# Designing a minibinder against a polymerase/histidinol phosphatase domain protein

The binder covers a surface of helices and loops that mixes aromatic, polar and charged side chains. This surface belongs to the target, a polymerase/histidinol phosphatase N-terminal domain-containing protein.

Target sequence, which may be one domain of the protein: MKILNTEQEDYHVHSLNFSDGFATVDEIVVFAGKLGMKKIVITDHSQVAVDARFIARNTPREILLRWKNVHNNVEVAFGIEGDLLNEKGDICDELHGMKSDFLILSYHPITYKGDKNKVTEGFINAIKRHHKIIKFIGHIYAYSEGIDVEKVVEVGNQYKLAFELNGAYLMPFKSHQADMNALKIMLSKADQIYVNSDAHTLSGLKDLRKKGFDLLKENGFFE

Starting binder, 63 residues: MLTPDEQRLQRLAVNRIITTLGYVGKEYADVDVDLLTDDDLEWAKTEEGRLKVEEFIENHMKI

Folding the sequences together gives this model.
Amino acid sequence: MKILNTEQEDYHVHSLNFSDGFATVDEIVVFAGKLGMKKIVITDHSQVAVDARFIARNTPREILLRWKNVHNNVEVAFGIEGDLLNEKGDICDELHGMKSDFLILSYHPITYKGDKNKVTEGFINAIKRHHKIIKFIGHIYAYSEGIDVEKVVEVGNQYKLAFELNGAYLMPFKSHQADMNALKIMLSKADQIYVNSDAHTLSGLKDLRKKGFDLLKENGFFE
Amino acid sequence: MLTPDEQRLQRLAVNRIITTLGYVGKEYADVDVDLLTDDDLEWAKTEEGRLKVEEFIENHMKI
Repeated sequence: MKILNTEQEDYHVHSLNFSDGFATVDEIVVFAGKLGMKKIVITDHSQVAVDARFIARNTPREILLRWKNVHNNVEVAFGIEGDLLNEKGDICDELHGMKSDFLILSYHPITYKGDKNKVTEGFINAIKRHHKIIKFIGHIYAYSEGIDVEKVVEVGNQYKLAFELNGAYLMPFKSHQADMNALKIMLSKADQIYVNSDAHTLSGLKDLRKKGFDLLKENGFFE
Repeated sequence: MLTPDEQRLQRLAVNRIITTLGYVGKEYADVDVDLLTDDDLEWAKTEEGRLKVEEFIENHMKI
């Protein structure tokens, strides 16, 4: 297993401007500098996820073409947390009419329109159809009931995809906690891992990524 | 069962969610934000207060 990022890099962060984060892009970037981070990718929810969460803000994403980091030296990029839509492997990979070069593919029950008993097939078909644009599969061990996680990981590996160790879903008392068996399968079988926060707050950006790195250290995955 | 300090954080968290997103989940409908004092609100504006409220949101709430 190869870990693709350090504790100073985060590829899963949500903003107030574009989805359900509690901090603006500029606030996130300033705070990332205070944390000593080297790189962040702000990956707000896709259009179907924003709609399903009743987020009425309609900030034009074209503004990102002009955005510059005037605050510090943190490398900043913008992506989308895309959503698996059905068992045929349709995905939502856009927000406010724009696609991104950085795409997470996640399963969220609230945005999935297909057969809930065929989410495994949905992931497999989406990987086969869209692997060239997907950077990693998000939090496969959350919402994993009825999903053959080992098979999804095997197919993802075949297409050179990474899997996410997501710190937010490791927290106790979260409304949807990690399936620890699915997590163990992912960590034992995935060729490549990103370790991210899934932060919706500045506090999350500070603390949640560390949860994933600590889990890896405690379970000897650096050995 | 929430401690008095956790109840205060929950009120601040609900207030922050309403002011940020425009609504809060029905499971929090009984949280009375009118019990917040001026001192509570001023503390929540500090970096320390903001981070503590956000920690509560991230760790203990559905959003």

All structures and binding effects here are computed predictions, not experimental measurements.

1. Binder Glu58, in helix 3, hydrogen-bonds to target His200 and Thr201 and rests against Thr201 and Gly204. Is the E58L variant predicted to bind worse than the starting design? No, it is predicted to bind better, and it becomes the best design so far. Leucine packs against target Phe173 and Ser203. Binder Leu51 and Glu54 gain hydrogen bonds to Ser203, although Asn59, Lys62 and Ile63 lose contacts. A nonpolar side chain probably suits the space beside the aromatic ring better than a charge does.

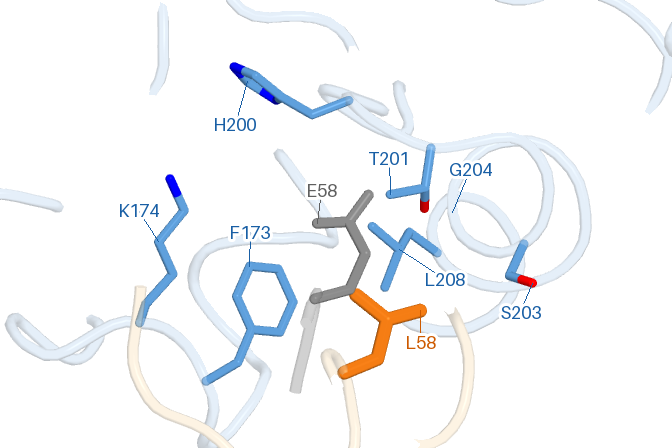
E58L, with the old side chain in gray, the new one in orange and target residues, including Phe173, Thr201 and Ser203, in blue. Only one of the repeated predictions is pictured each time, with dashes for its possible hydrogen bonds; only those that persist from model to model count as bonds in the text.

2. Binder Leu58 now lies against target Phe173 and Ser203. How would L58F change the interaction? It is predicted to weaken it greatly, so leucine stays. No reliable bound structure emerges, perhaps because the larger, rigid ring does not fit.

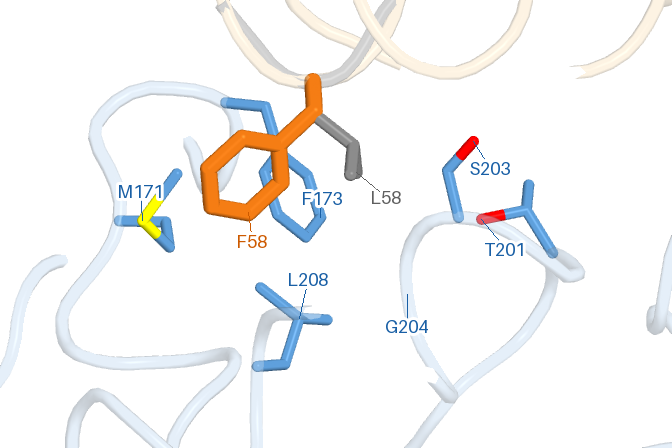
L58F laid onto the earlier pose, near target Met171, Phe173 and Ser203.

3. Binder Leu51, in helix 3, nestles against target Phe31, Leu202 and Ser203, and its backbone hydrogen-bonds to Ser203. Could L51H cost the binder some of its grip? Yes, the predicted grip loosens sharply, and the mutation is dropped. The variant cannot be placed with confidence. A polar ring is likely a poor match for this largely hydrophobic patch.

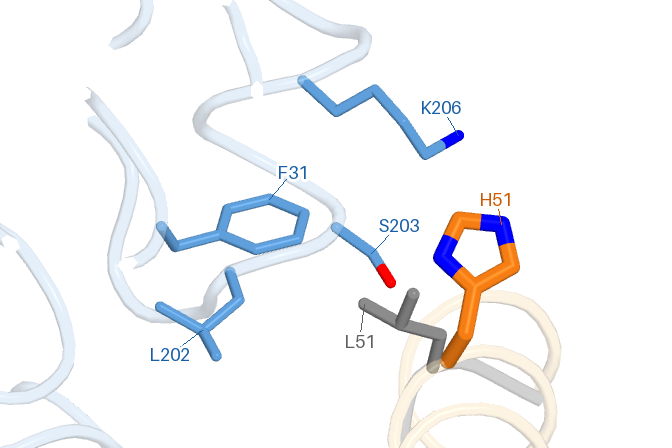
L51H overlaid on the earlier pose, with target Phe31, Leu202 and Ser203.

4. Binder Ile57, also in helix 3, only grazes target Phe22 and Phe173. If I57T went into the binder, would the complex be more or less stable? Much less stable in the prediction, with no dependable pose, so it is set aside. The smaller, more polar threonine may remove useful nonpolar surface, though such light contacts hardly explain so large a loss.

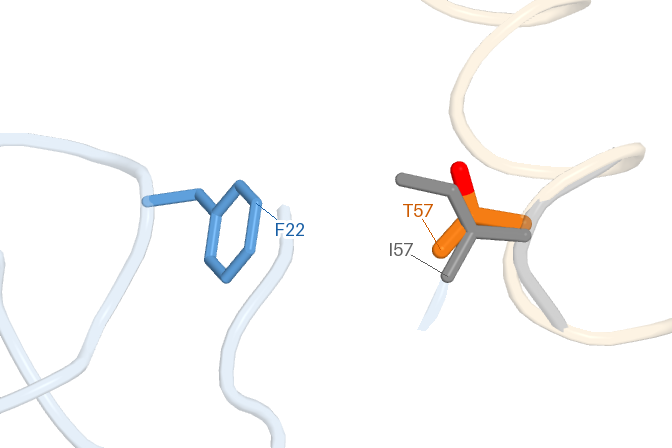
I57T on the earlier pose, beside target Phe22.

5. Binder Ile17, in helix 1, leans on target Phe22. Does I17L undermine what the best design so far does well? Yes, predicted binding falls steeply, and isoleucine remains. The variant's placement is uncertain. Because the two residues are equal in size and both hydrophobic, the branching of the side chain probably matters.

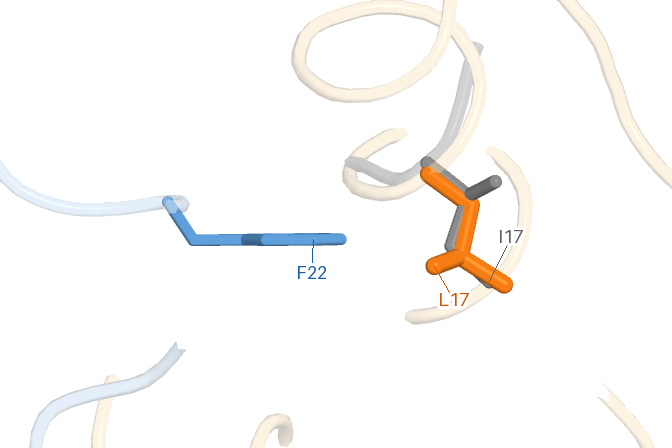
I17L laid onto the earlier pose, next to target Phe22.

6. Binder Glu54, in helix 3, lies along target Thr201, Leu202 and Ser203, hydrogen-bonding to the backbone of the last two and to the serine side chain. Would you keep the E54T variant or drop it? Drop it, as predicted binding suffers badly. No convincing complex is found. Threonine is presumably too short to replace a carboxylate that reaches the target's backbone.

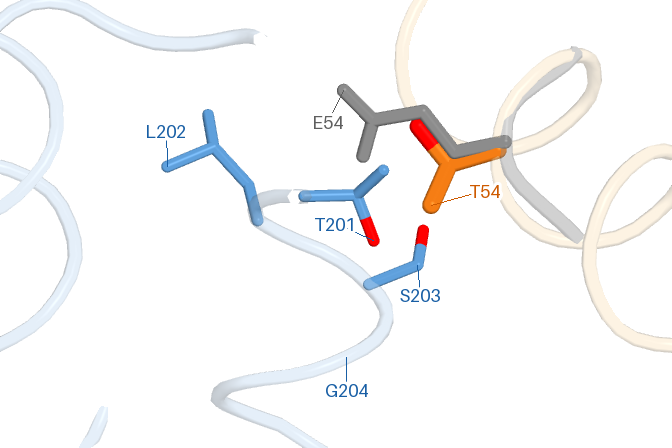
E54T overlaid on the earlier pose, with target Thr201, Leu202 and Ser203.

7. Binder Ile57 still just brushes target Phe22 and Phe173. Is the I57M variant expected to bind worse than the best design so far? No, it is expected to bind far better, and I57M is carried forward with E58L. Methionine settles against Phe22. Its longer, flexible, nonpolar chain likely closes a gap that isoleucine and threonine cannot.

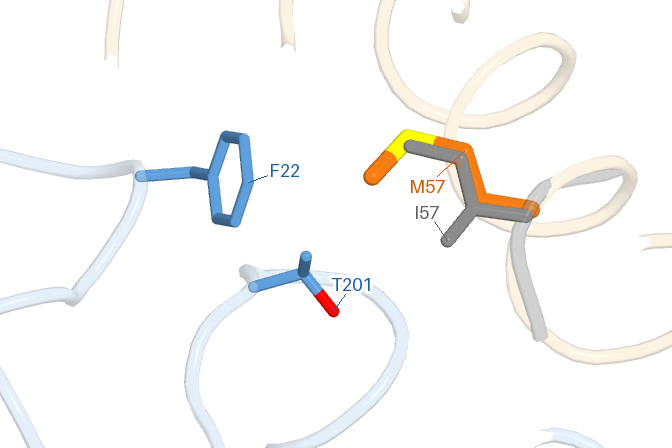
I57M with target Phe22 and Thr201.

8. Binder Arg50, in helix 3, forms a salt bridge with target Glu27, hydrogen-bonds to the Phe22 backbone and touches Leu202. Binder Ile63, in the terminal loop, now shares a backbone hydrogen bond with target Phe173. How would R50Y with I63L change the interaction? The pair is predicted to weaken it greatly and is discarded. Tyr50 packs against target Phe22, Ala23 and Leu202 without arginine's polar bonds, while Leu63 makes no lasting contact. The binder shifts, and its Ile17 and Leu21 leave Phe22. Losing arginine is a plausible cause, but this variant cannot separate the two mutations.

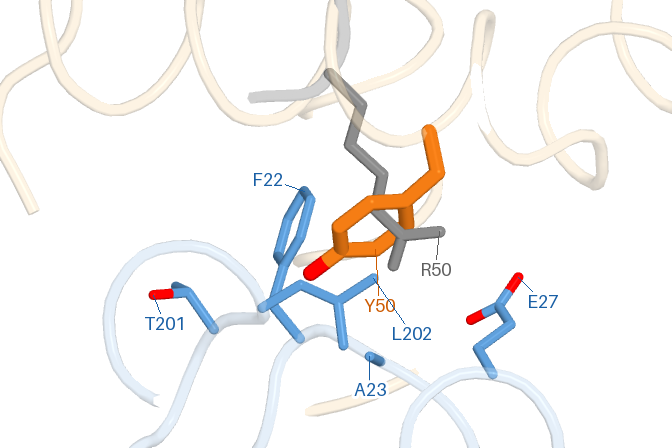
R50Y with target Phe22, Ala23, Glu27 and Leu202.

9. Binder Leu21, in helix 1, sits against target Asp20 and Phe22. Could L21H cost the binder some grip? Yes, the modelled grip is far looser, so leucine is retained. No clear binding arrangement appears. Histidine probably covers Phe22 less well than a nonpolar leucine.

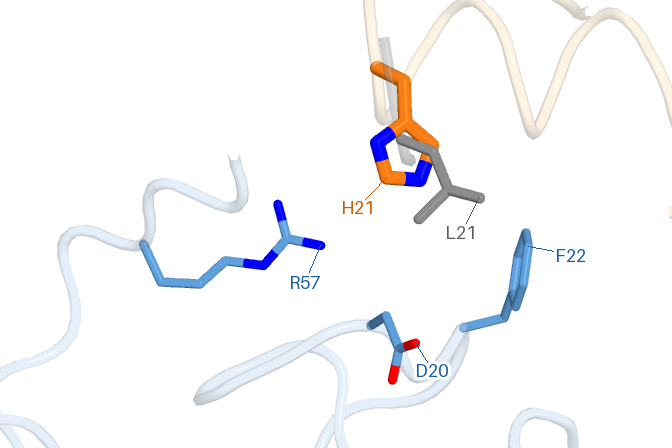
L21H on the earlier pose, near target Asp20, Phe22 and Arg57.

10. Binder Leu51 continues to cover target Phe31, Leu202 and Ser203. With L51S, would the complex be more or less stable? It is computed to be far less stable, with no trustworthy pose, and Leu51 stays. Small serine fails as bulky histidine does, which suggests a need for hydrophobic contact.

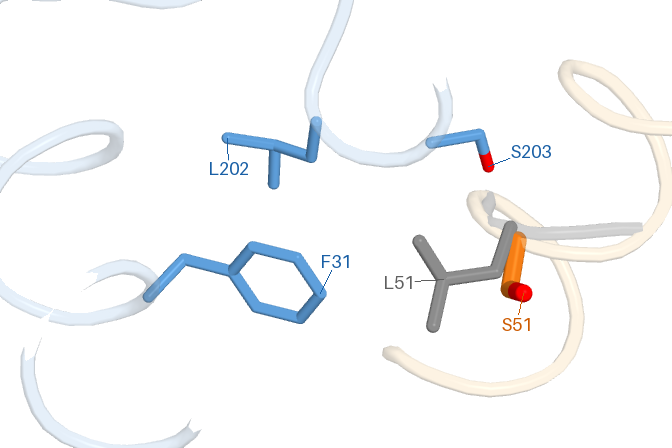
L51S laid onto the earlier pose, with target Phe31, Leu202 and Ser203.

11. Binder Leu21 touches target Asp20 and Phe22, while binder Glu55, in helix 3, forms a salt bridge with target Lys206 near the like-charged Asp207. Does L21K with E55W undermine the best design so far? Yes, predicted binding is much worse, and neither is kept. The bound structure is unresolved. A charge beside Phe22, a lost salt bridge or the bulk of tryptophan could each contribute.

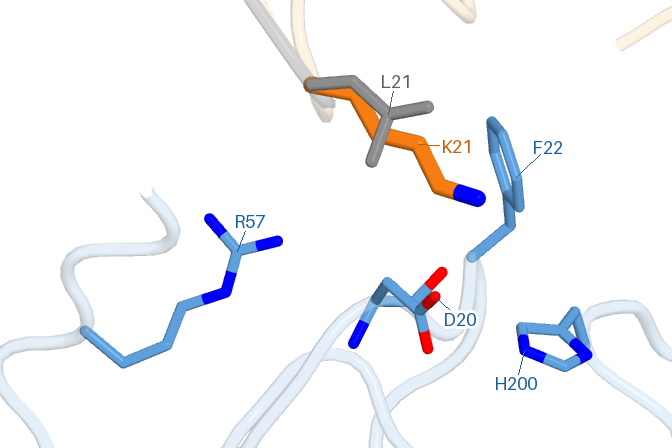
L21K overlaid on the earlier pose, near target Asp20, Phe22 and Arg57.

12. In helix 3, binder Glu47 and Glu55 form salt bridges with target Lys34 and Lys206, respectively. Would you keep or drop the variant combining E47L and E55D? Keep it, as predicted binding improves, making it the best design so far. Both salt bridges go, but Leu47 meets target Phe31, and Asp55 hydrogen-bonds to target Ser203 while remaining near Asp207. Binder Glu54 loses its bond to the Ser203 side chain. The new contacts seem to outweigh the losses, though neither mutation can be credited alone.

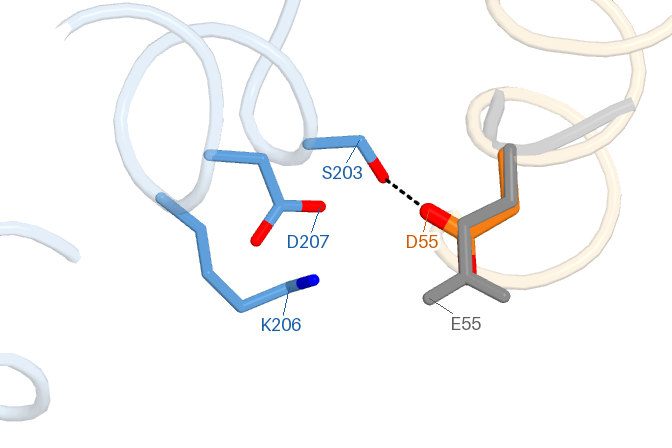
E55D with target Ser203, Lys206 and Asp207.

13. Binder Leu21 rests on target Asp20 and Phe22. Binder Lys62, in the terminal loop, hydrogen-bonds to the backbone of target Pro172 and lies against Phe173. Is the variant with L21I and K62E predicted to bind worse than the best design so far? Yes, far worse, so both are dropped. Ile21 merely skims target Arg57, and Glu62 holds no stable contact. Binder Leu51 and Leu58 lose links to target Ser203, and binder Ile63 loses its hydrogen bond to Phe173. Altered branching, reversed charge or both may be responsible.

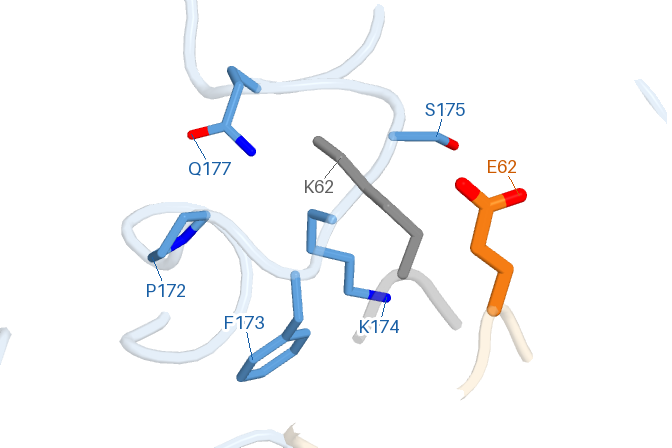
K62E with target Pro172, Phe173 and Lys174.

14. Binder Arg50 still links target Glu27, Leu202 and the Phe22 backbone. How would R50M change the interaction? It is expected to weaken it severely, and arginine stays. No reliable complex emerges. Methionine offers a long nonpolar chain, so the missing salt bridge and hydrogen bond are the likely cause.

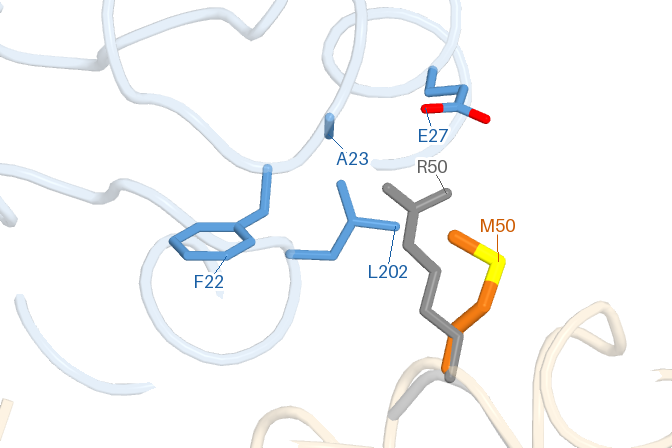
R50M on the earlier pose, with target Phe22, Glu27 and Leu202.

15. The same Arg50 holds its positive charge beside target Glu27. Could R50E cost the binder some grip? Yes, the computed grip loosens greatly, and the mutation is rejected. The pose is uncertain, but glutamate would probably repel Glu27 and could not donate arginine's hydrogen bond.

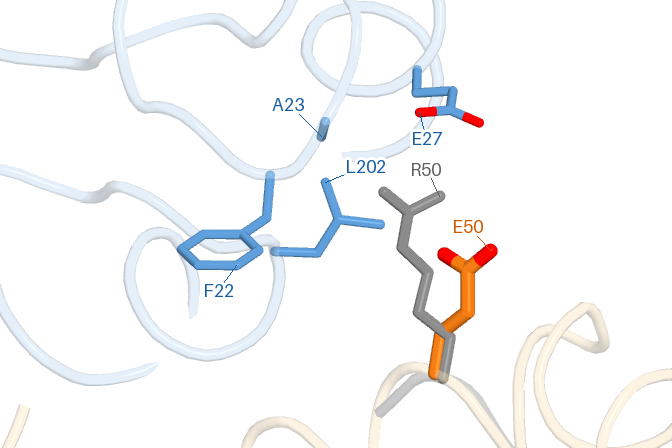
R50E laid onto the earlier pose, with target Phe22, Glu27 and Leu202.

16. Binder Asn59, in helix 3, makes only glancing contact with target Met171. If N59H went in, would the complex be more or less stable? Less stable, by prediction, so asparagine remains. Histidine touches Met171 just as lightly, and the contacts do not explain the loss.

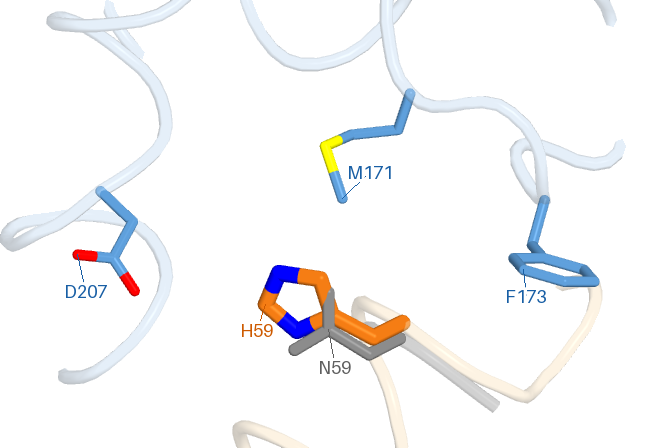
N59H with target Met171, Phe173 and Asp207.

The best design overall comes from variant 12 and carries E47L, E55D, I57M and E58L. It has a confidently modelled interface and is predicted to bind far better than the starting design.

Final sequence: MLTPDEQRLQRLAVNRIITTLGYVGKEYADVDVDLLTDDDLEWAKTLEGRLKVEDFMLNHMKI

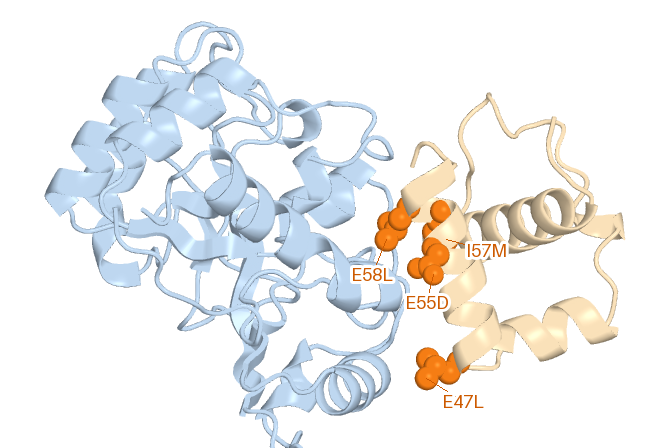
The whole final complex, with the target in pale blue, the binder in pale orange and the side chains that differ from the start as orange spheres.

The predictions favor a binder that covers the target's three contacted phenylalanines with well-fitted nonpolar side chains. Binder Ile17, Leu21 and Met57 surround target Phe22, together with Arg16 and Thr20. Binder Leu58 meets target Phe173, supported by Lys62 and Ile63. Binder Leu51 and Leu47 cover target Phe31, although Leu47 is tested only alongside Asp55. The predictions also favor two polar anchors on the binder: arginine at 50, facing target Glu27 and the Phe22 backbone, and glutamate at 54, reaching the backbone of target Leu202 and Ser203.

They argue against polar residues at binder positions 21, 51 and 57, removing the positive charge at 50, a short side chain at 54 and histidine at 59. Hydrophobicity alone is not enough, since leucine at 17 and phenylalanine at 58 are both predicted to weaken binding greatly.